# Mutating an antibody Fv against a bacterial cupin protein

The target is a bacterial (S)-ureidoglycine aminohydrolase cupin domain-containing protein: MPVEKIVTLEQSEPVSRTSGPKPNPKSGEPFTNNVTYFDHSSGNFKAGTWDCTAGSWEHNHPKLEFCYIVEGSVKIIEEDSGVTHVYNKGDSFVVPKGTRVTWVVEEYAKKLFVSAAHLEGL

The starting binder is an antibody Fv, with chains VH and VL: VH: QVQLQESGPGLVAPSQSLSITCTVSGFSLTSYGVNWVRQPPGKGLEWLGMISSSGELNYNSALKSRLSISKDNSKSQVFLKMNSLHTDDTARYYCARWGNFTLDYWGQGTTLTVSS VL: DIVLTQSPASLSASVGETVTITCRASGNAGFLLAWYQQKQGKSPQLLVYYADKLEDGVPSRFSGSGSGTQYSLKINSLQPDDFGSYYCQHFDDGLITFGGGTKLEIK

Co-folded model of the target and the binder:
């Protein structure tokens, strides 16, 4: 069984990388790069970096997600209420599980993230 | 199919209150919000406000002090109330379904005349 | 708050012509810009959402374009059924704003 060690985001060896265009964008041709540095064996906790080019898309957040914006900005629009949140470099926020939003990137954005599920009893 | 239908009093005196009901079918008020829009005779569209599927409220800031929007999900009805009516409130009043940050389905509208 | 200015306020055109209606925003409206058609005596109908996406059932002779502060609705090969009023609409932070409208009349 592997011993879990301290992981330093953007310096430690990644666990995985994924990249590609967002399907069915609302605007633009957003292209994402996701780099996972920690992925707990339960599948219930991940940490990494994400970046994206200009565009917008709908996302129903499947897990609780903490975000910290390291570069650029994002706009988050709640699908139901239309309430709009703007996050710039240095801002942080949490998106609850099951939240339906539109993400908007006007030029470029990079974030650190933690996603978590099944937090009951932790 | 998606339908919205407004019903209201038609004629109301100044200083009184307006109450209009929007009855919807073909969708659930727990899944979609509804907006209110009015159009004075020969003029353009003016957004009044909305109620979201979860019950959140947004109002046109110029009219906010006189407006109240509510709904009854089980009756598929949305209600618009406007107090302290003026003759300038004479208009056709529409309800419309919220979708894709736009108004994708509209009722036929109901005419309100504010006159002595 | 973003103000939408439509131009022209009215125009006359013949069946078969191509027309363009513009909507100018006082600030960056992004992609959340829509177009509606209102025929005389009828309710408005959504034509375009997200600046350039056609609503289902809208003929392909209609097209939306633009970004930032300038948006257009183009109608190719006008049909008799296309005459009426056209409105642009912007959405921001729970609030809807309409343009003043453009009346398209038969020449």
């Amino acid at each position: 069984m592997p011993v879990e060690k301290i992981v330093t985001l953007e310096q430690s060896e990644p666990v995985s990388r994924t990249s590609g265009p967002k399907p069915n964008p609302k605007s633009g041709e957003p292209f994402t790069n996701n780099v996972t540095y920690f992925d707990h064996s339960s599948g219930n906790f991940k940490a990494g970096t994400w970046d994206c080019t200009a565009g917008s898309w709908e996302h129903n957040h499947p897990k609780l997600e903490f975000c910290y914006i390291v570069e650029g900005s994002v706009k988050i629009i709640e699908e139901d209420s239309g309430v709009t949140h703007v996050y710039n470099k240095g801002d942080s926020f949490v998106v609850p599980k099951g939240t339906r939003v539109t993400w908007v990137v006007e030029e470029y954005a990079k974030k650190l993230f933690v996603s978590a599920a099944h937090l009951e009893g932790l | 199919q998606v339908q919205l239908q407004e019903s209201g009093p038609g004629l109301v005196a100044p200083s009184q209150s307006l109450s209009i009901t929007c009855t919807v079918s073909g969708f659930s008020l727990t899944s979609y919000g509804v907006n209110w829009v009015r159009q004075p005779p020969g003029k353009g569209l003016e957004w009044l406000g909305m109620i979201s599927s979860s019950g959140e409220l947004n109002y046109n800031s110029a009219l906010k002090s006189r407006l109240s929007i509510s709904k009854d999900n089980s009756k598929s009805q949305v209600f618009l109330k406007m107090n302290s009516l003026h003759t300038d409130d004479t208009a056709r009043y529409y309800c419309a379904r919220w979708g894709n940050f736009t108004l994708d389905y509209w009722g036929q509208g109901t005419t309100l005349t504010v006159s002595s | 708050d973003i103000v939408l200015t439509q131009s022209p306020a009215s125009l006359s055109a013949s069946v078969g012509e191509t027309v363009t209606i513009t909507c100018r925003a006082s600030g960056n409206a992004g992609f959340l810009l829509a177009w509606y058609q209102q025929k005389q005596g009828k309710s408005p109908q959504l034509l375009v959402y997200y600046a350039d996406k056609l609503e289902d059932g809208v003929p392909s002779r209609f097209s939306g374009s633009g970004s930032g502060t300038q948006y257009s609705l183009k109608i190719n090969s006008l049909q008799p059924d296309d005459f009426g009023s056209y409105y642009c609409q912007h959405f921001d932070d729970g609030l809807i704003t309409f343009g003043g409208g453009t009346k398209l009349e038969i020449k």

The site centers on the target's E79–D80–S81 loop, flanked by strand residues I77, E78 and G82 through T84. VH CDR-H2 and CDR-H3 meet this loop, VL CDR-L3 follows the strand after it, and the other VL loops reach target K26. Numbering is sequential along each chain, and binder residues carry a VH or VL label.

All structures and binding outcomes here are computed, not measured. Each variant is compared with the working design, the best so far.

## VH S53G and VL L32I/F91Y

Do VH S53G and VL L32I/F91Y strengthen the binder's predicted hold on the target?

Prediction: No, binding gets far weaker, and the model cannot place the variant reliably. Originally, VH S53 hydrogen-bonds to target D80, VL L32 grazes target I77, and VL F91 rests on target G82. Glycine removes a hydroxyl and tyrosine adds one, but their effects cannot be separated here.

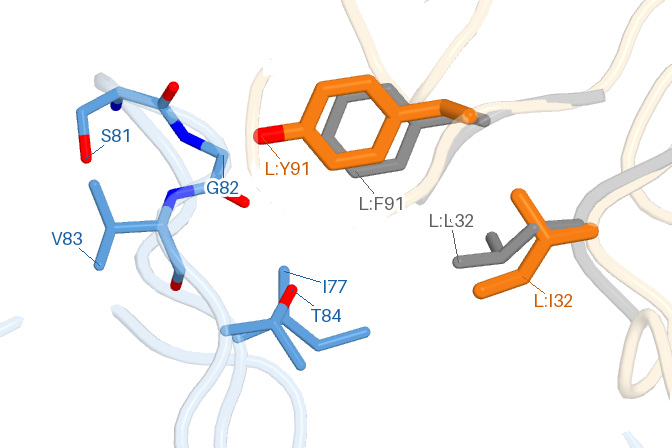
VL L32I/F91Y overlaid on the earlier pose near target I77 and S81 through T84, with old side chains gray, new ones orange and target residues blue. Dashes in these pictures mark polar contacts in a single prediction; the discussion ignores those that don't recur across predictions.

## VH S54Q

In the model, does VH S54Q tighten or loosen the complex?

Prediction: Neither; it is about as tight as before. Serine hydrogen-bonds to target D80 through backbone and side chain, while glutamine keeps only the backbone bond. This hydroxyl therefore seems dispensable, though the working design retains serine.

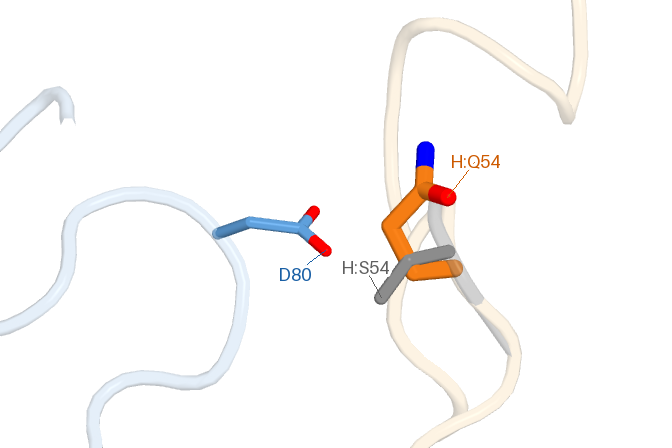
VH S54Q beside target D80.

## VH S53L/F101M and VL D93Y

Do VH S53L/F101M and VL D93Y make the modelled association less stable?

Prediction: Yes, far less stable. The mutations replace a hydroxyl bonded to target D80, a ring lying against target I77, E79 and T102, and an aspartate bonded to target T84. With no dependable structure for the variant, any of these could be responsible.

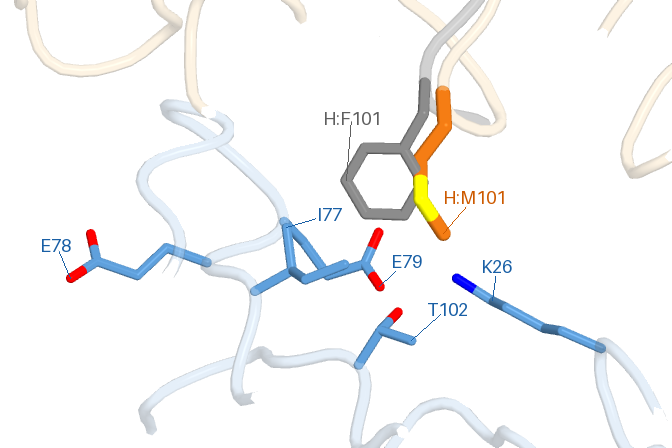
VH F101M overlaid on the earlier pose near target I77, E79 and T102.

## VH F101N

Is VH F101N expected to strengthen binding?

Prediction: No, binding gets much weaker. Phenylalanine covers the surface formed by target I77, E79 and T102. Where asparagine would sit is uncertain, but a small polar amide is probably a poor substitute for that nonpolar bulk.

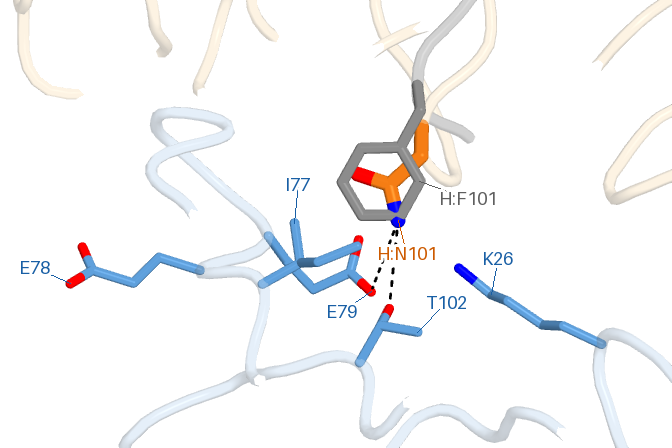
VH F101N with target I77, E79 and T102.

## VH M50I/S53F and VL Y50I

Do VH M50I/S53F and VL Y50I tighten or loosen the computed complex?

Prediction: They loosen it greatly, leaving no trustworthy arrangement. VH M50 only brushes the target loop, but VH S53 bonds to target D80, and VL Y50 both bonds to and lies against target K26. Losing their hydroxyls plausibly hurts, although no mutation is isolated.

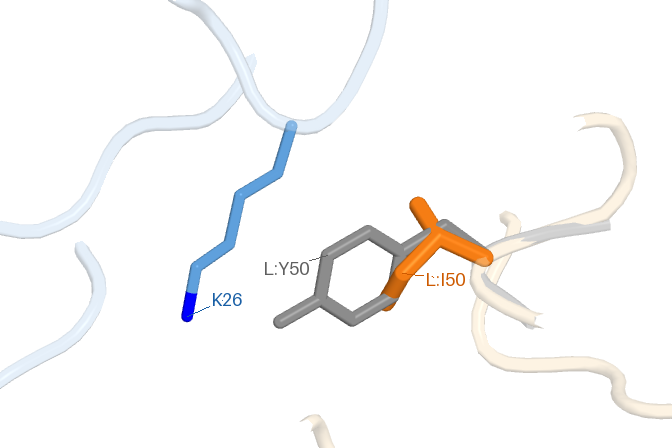
VL Y50I overlaid on the earlier pose beside target K26.

## VH S52Y and VL L32G/G94Y

Do VH S52Y and VL L32G/G94Y destabilize the predicted association?

Prediction: Yes, severely, and the new contacts cannot be read with confidence. VH S52 hydrogen-bonds to target D80, and VL G94 pairs backbone to backbone with target G82. Tyrosines may crowd these close approaches, while VL L32G removes a side chain near target I77.

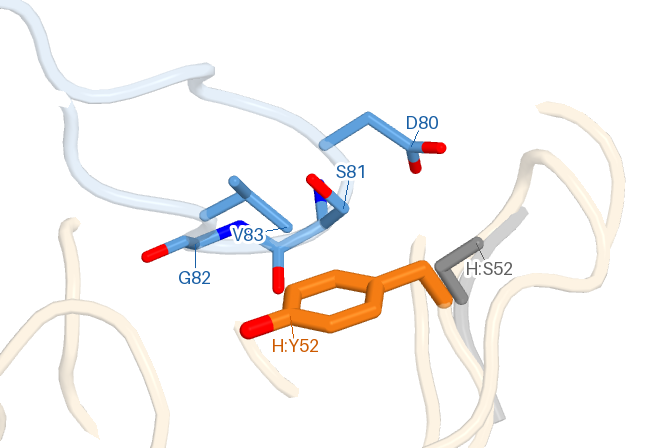
VH S52Y overlaid on the earlier pose near target D80 through V83.

## VL D93K

Does VL D93K strengthen the binder's modelled grip?

Prediction: No, binding gets weaker. Aspartate hydrogen-bonds to the backbone of target T84, and its own backbone also bonds to that residue. Lysine still touches target T84 but loses these bonds, suggesting that a short hydrogen-bond acceptor suits this strand better than a long, positive side chain.

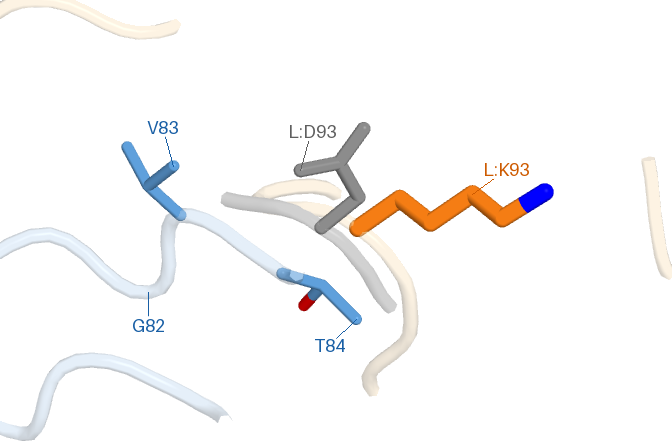
VL D93K beside target G82, V83 and T84.

## VH E56D/N58R and VL F91Y

In the model, do VH E56D/N58R and VL F91Y tighten or loosen the complex?

Prediction: They loosen it sharply, and the binder's placement becomes uncertain. VH E56 and VH N58 both hydrogen-bond to target S81, so changing their reach may disrupt that arrangement. VL F91Y, opposite target G82, again accompanies a large loss, but has not been tested alone.

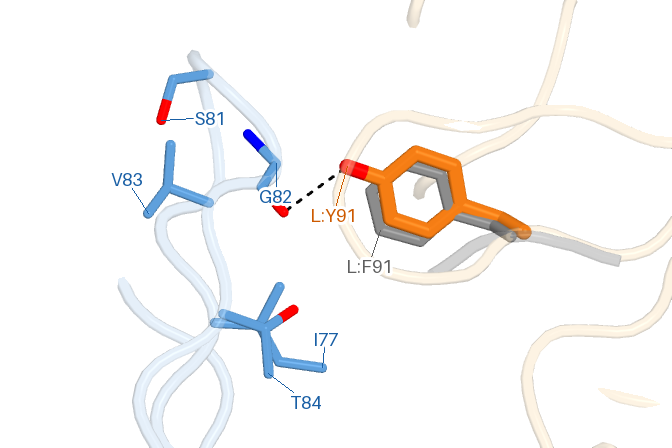
VL F91Y near target I77 and S81 through T84.

## VL G94E

Does VL G94E make the computed association less stable?

Prediction: Yes, much less stable, with no reliable bound structure. Glycine brings CDR-L3 close enough for a backbone hydrogen bond with target G82. A side chain may obstruct that approach or distort the loop, which would also fit the earlier variant containing VL G94Y.

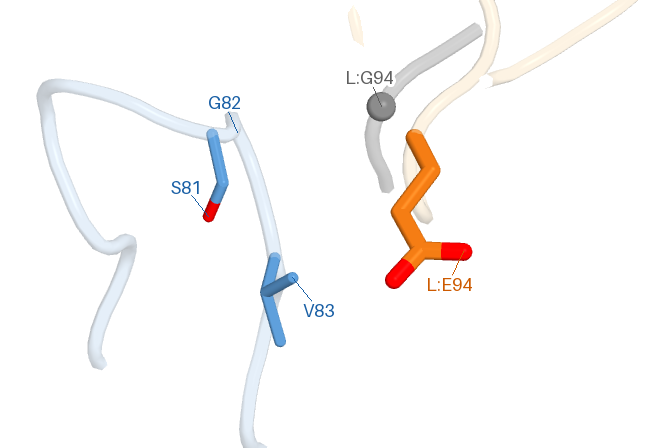
VL G94E beside target S81, G82 and V83.

## VH S52H

Is VH S52H predicted to strengthen the hold on the target?

Prediction: No, binding gets far weaker. Serine nestles against target D80 and hydrogen-bonds to it, whereas the histidine variant finds no convincing fit. Histidine can form hydrogen bonds too, so size is the likelier problem, consistent with the variant containing VH S52Y.

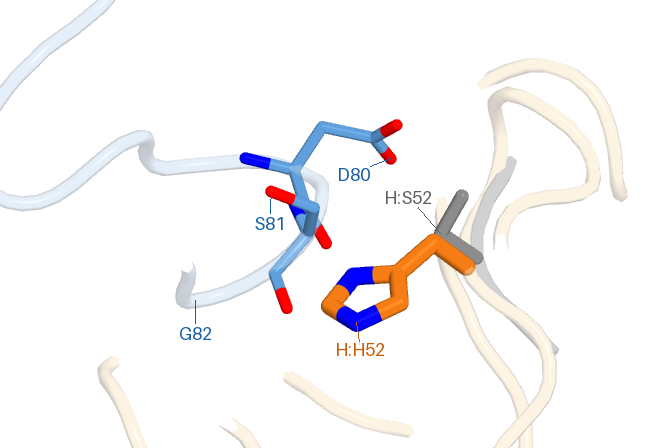
VH S52H overlaid on the earlier pose near target D80, S81 and G82.

## VH F101L

Does VH F101L tighten or loosen the modelled complex?

Prediction: Neither; binding stays roughly where it was. Leucine keeps the contacts with target I77 and E79 but gives up target T102. Set beside the asparagine result, this suggests that hydrophobic bulk matters more than aromaticity. The starting sequence remains the working design.

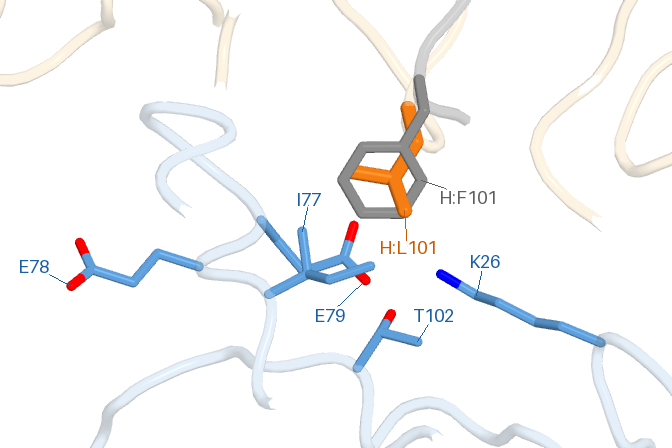
VH F101L with target I77, E79 and T102.

## VH E56S/W98F and VL D93N

Do VH E56S/W98F and VL D93N make the predicted association less stable?

Prediction: No, it becomes more stable, and this variant becomes the working design. VH E56S removes a negative charge near target E78, at the cost of a hydrogen bond to target S81. VH W98F gives up bonds to the backbone of target E79 and D80. VL D93N preserves the contacts with target T84, and elsewhere VL N28 gains a hydrogen bond to target E106.

Less repulsion from this acidic site may outweigh the lost bonds, but the credit belongs to the combination.

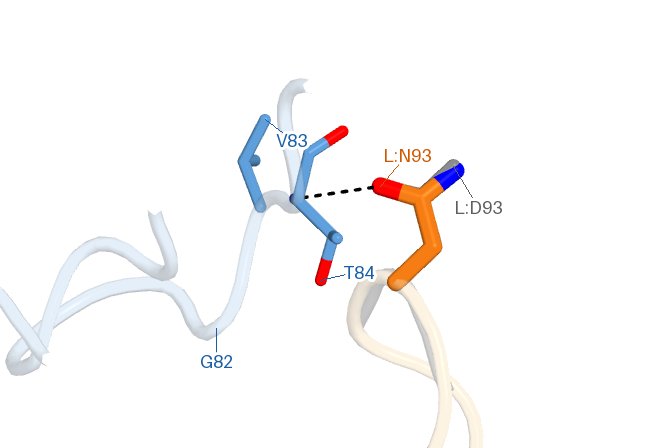
VL D93N beside target G82, V83 and T84.

## VH S53D

Does VH S53D strengthen binding in the model?

Prediction: No, binding gets far weaker. Serine's hydrogen bonds to target D80 give way to a carboxylate next to that acidic residue, probably turning attraction into repulsion. VH F101 also loses contact with target T102, hinting that the disturbance spreads.

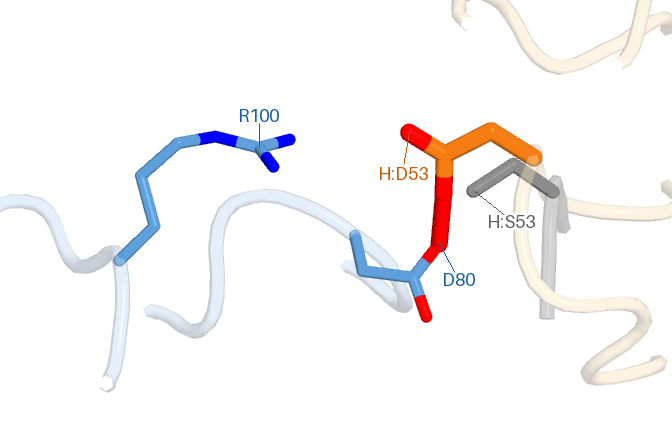
VH S53D with target D80 and R100.

## VL F91L

Does VL F91L tighten or loosen the computed complex?

Prediction: It tightens the complex and joins the working design. Leucine still rests on target G82, while VH S52 and VH F98 gain packing against target S81, and VH F101 against target G82. VL N93 loses its packing and its own backbone's bond to target T84, keeping its side-chain bond. The smaller leucine may let the target loop settle closer to VH.

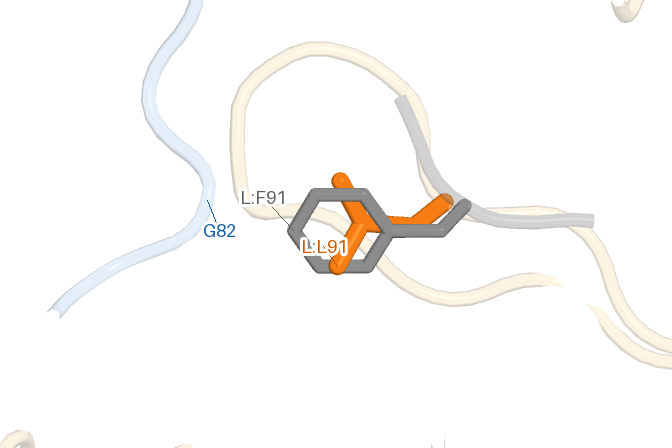
VL F91L beside target G82.

## VH F98L

Does VH F98L make the modelled association less stable?

Prediction: Yes, it becomes less stable, so phenylalanine stays. The ring lies against target D80 and S81, whereas leucine only skims target D80. A broad aromatic face seems to cover this loop better.

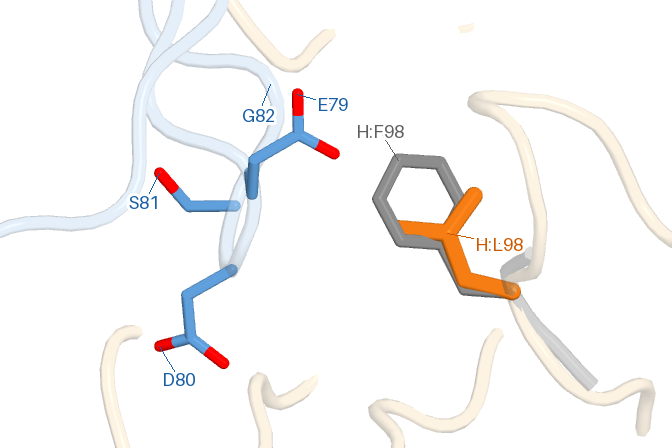
VH F98L near target E79 through G82.

## The resulting design and what the target wants

The best design carries VH E56S/W98F and VL F91L/D93N, and is predicted to bind far better than the start, with a confidently modelled interface: VH: QVQLQESGPGLVAPSQSLSITCTVSGFSLTSYGVNWVRQPPGKGLEWLGMISSSGSLNYNSALKSRLSISKDNSKSQVFLKMNSLHTDDTARYYCARFGNFTLDYWGQGTTLTVSS VL: DIVLTQSPASLSASVGETVTITCRASGNAGFLLAWYQQKQGKSPQLLVYYADKLEDGVPSRFSGSGSGTQYSLKINSLQPDDFGSYYCQHLDNGLITFGGGTKLEIK

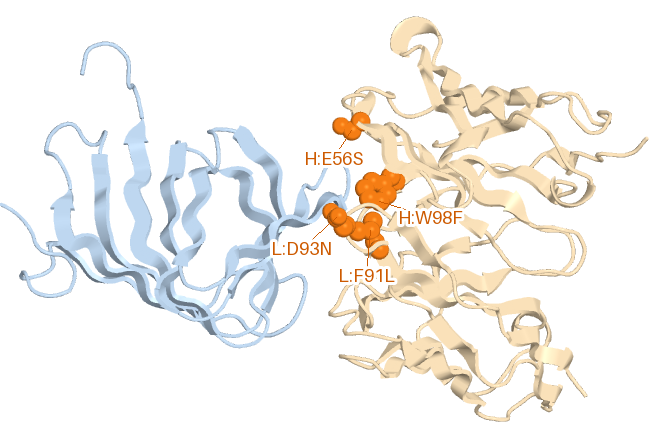
The whole final complex, with the target pale blue, the binder pale orange and the mutated side chains as orange spheres.

The predictions favor small hydrogen-bond donors around target D80, especially serines at VH 52 and 53, while VH 54 also accepts glutamine. Hydrophobic packing surrounds them: phenylalanine at VH 98 over target D80 and S81, phenylalanine or leucine at VH 101 against target I77 and E79, and leucine at VL 91 on target G82.

Along the adjoining strand, they favor glycine at VL 94 and a short acceptor such as asparagine at VL 93. VH N58 keeps its bond to target S81, and VL F31 and VL Y50 stay against target K26, though none is tested alone.

The changes to avoid, by these predictions, are negative charge beside target D80, bulk at VH 52 or VL 94, a small polar residue at VH 101, leucine at VH 98 and lysine at VL 93. A neutral VH 56 near target E78 also looks preferable, though that evidence comes from a combined variant.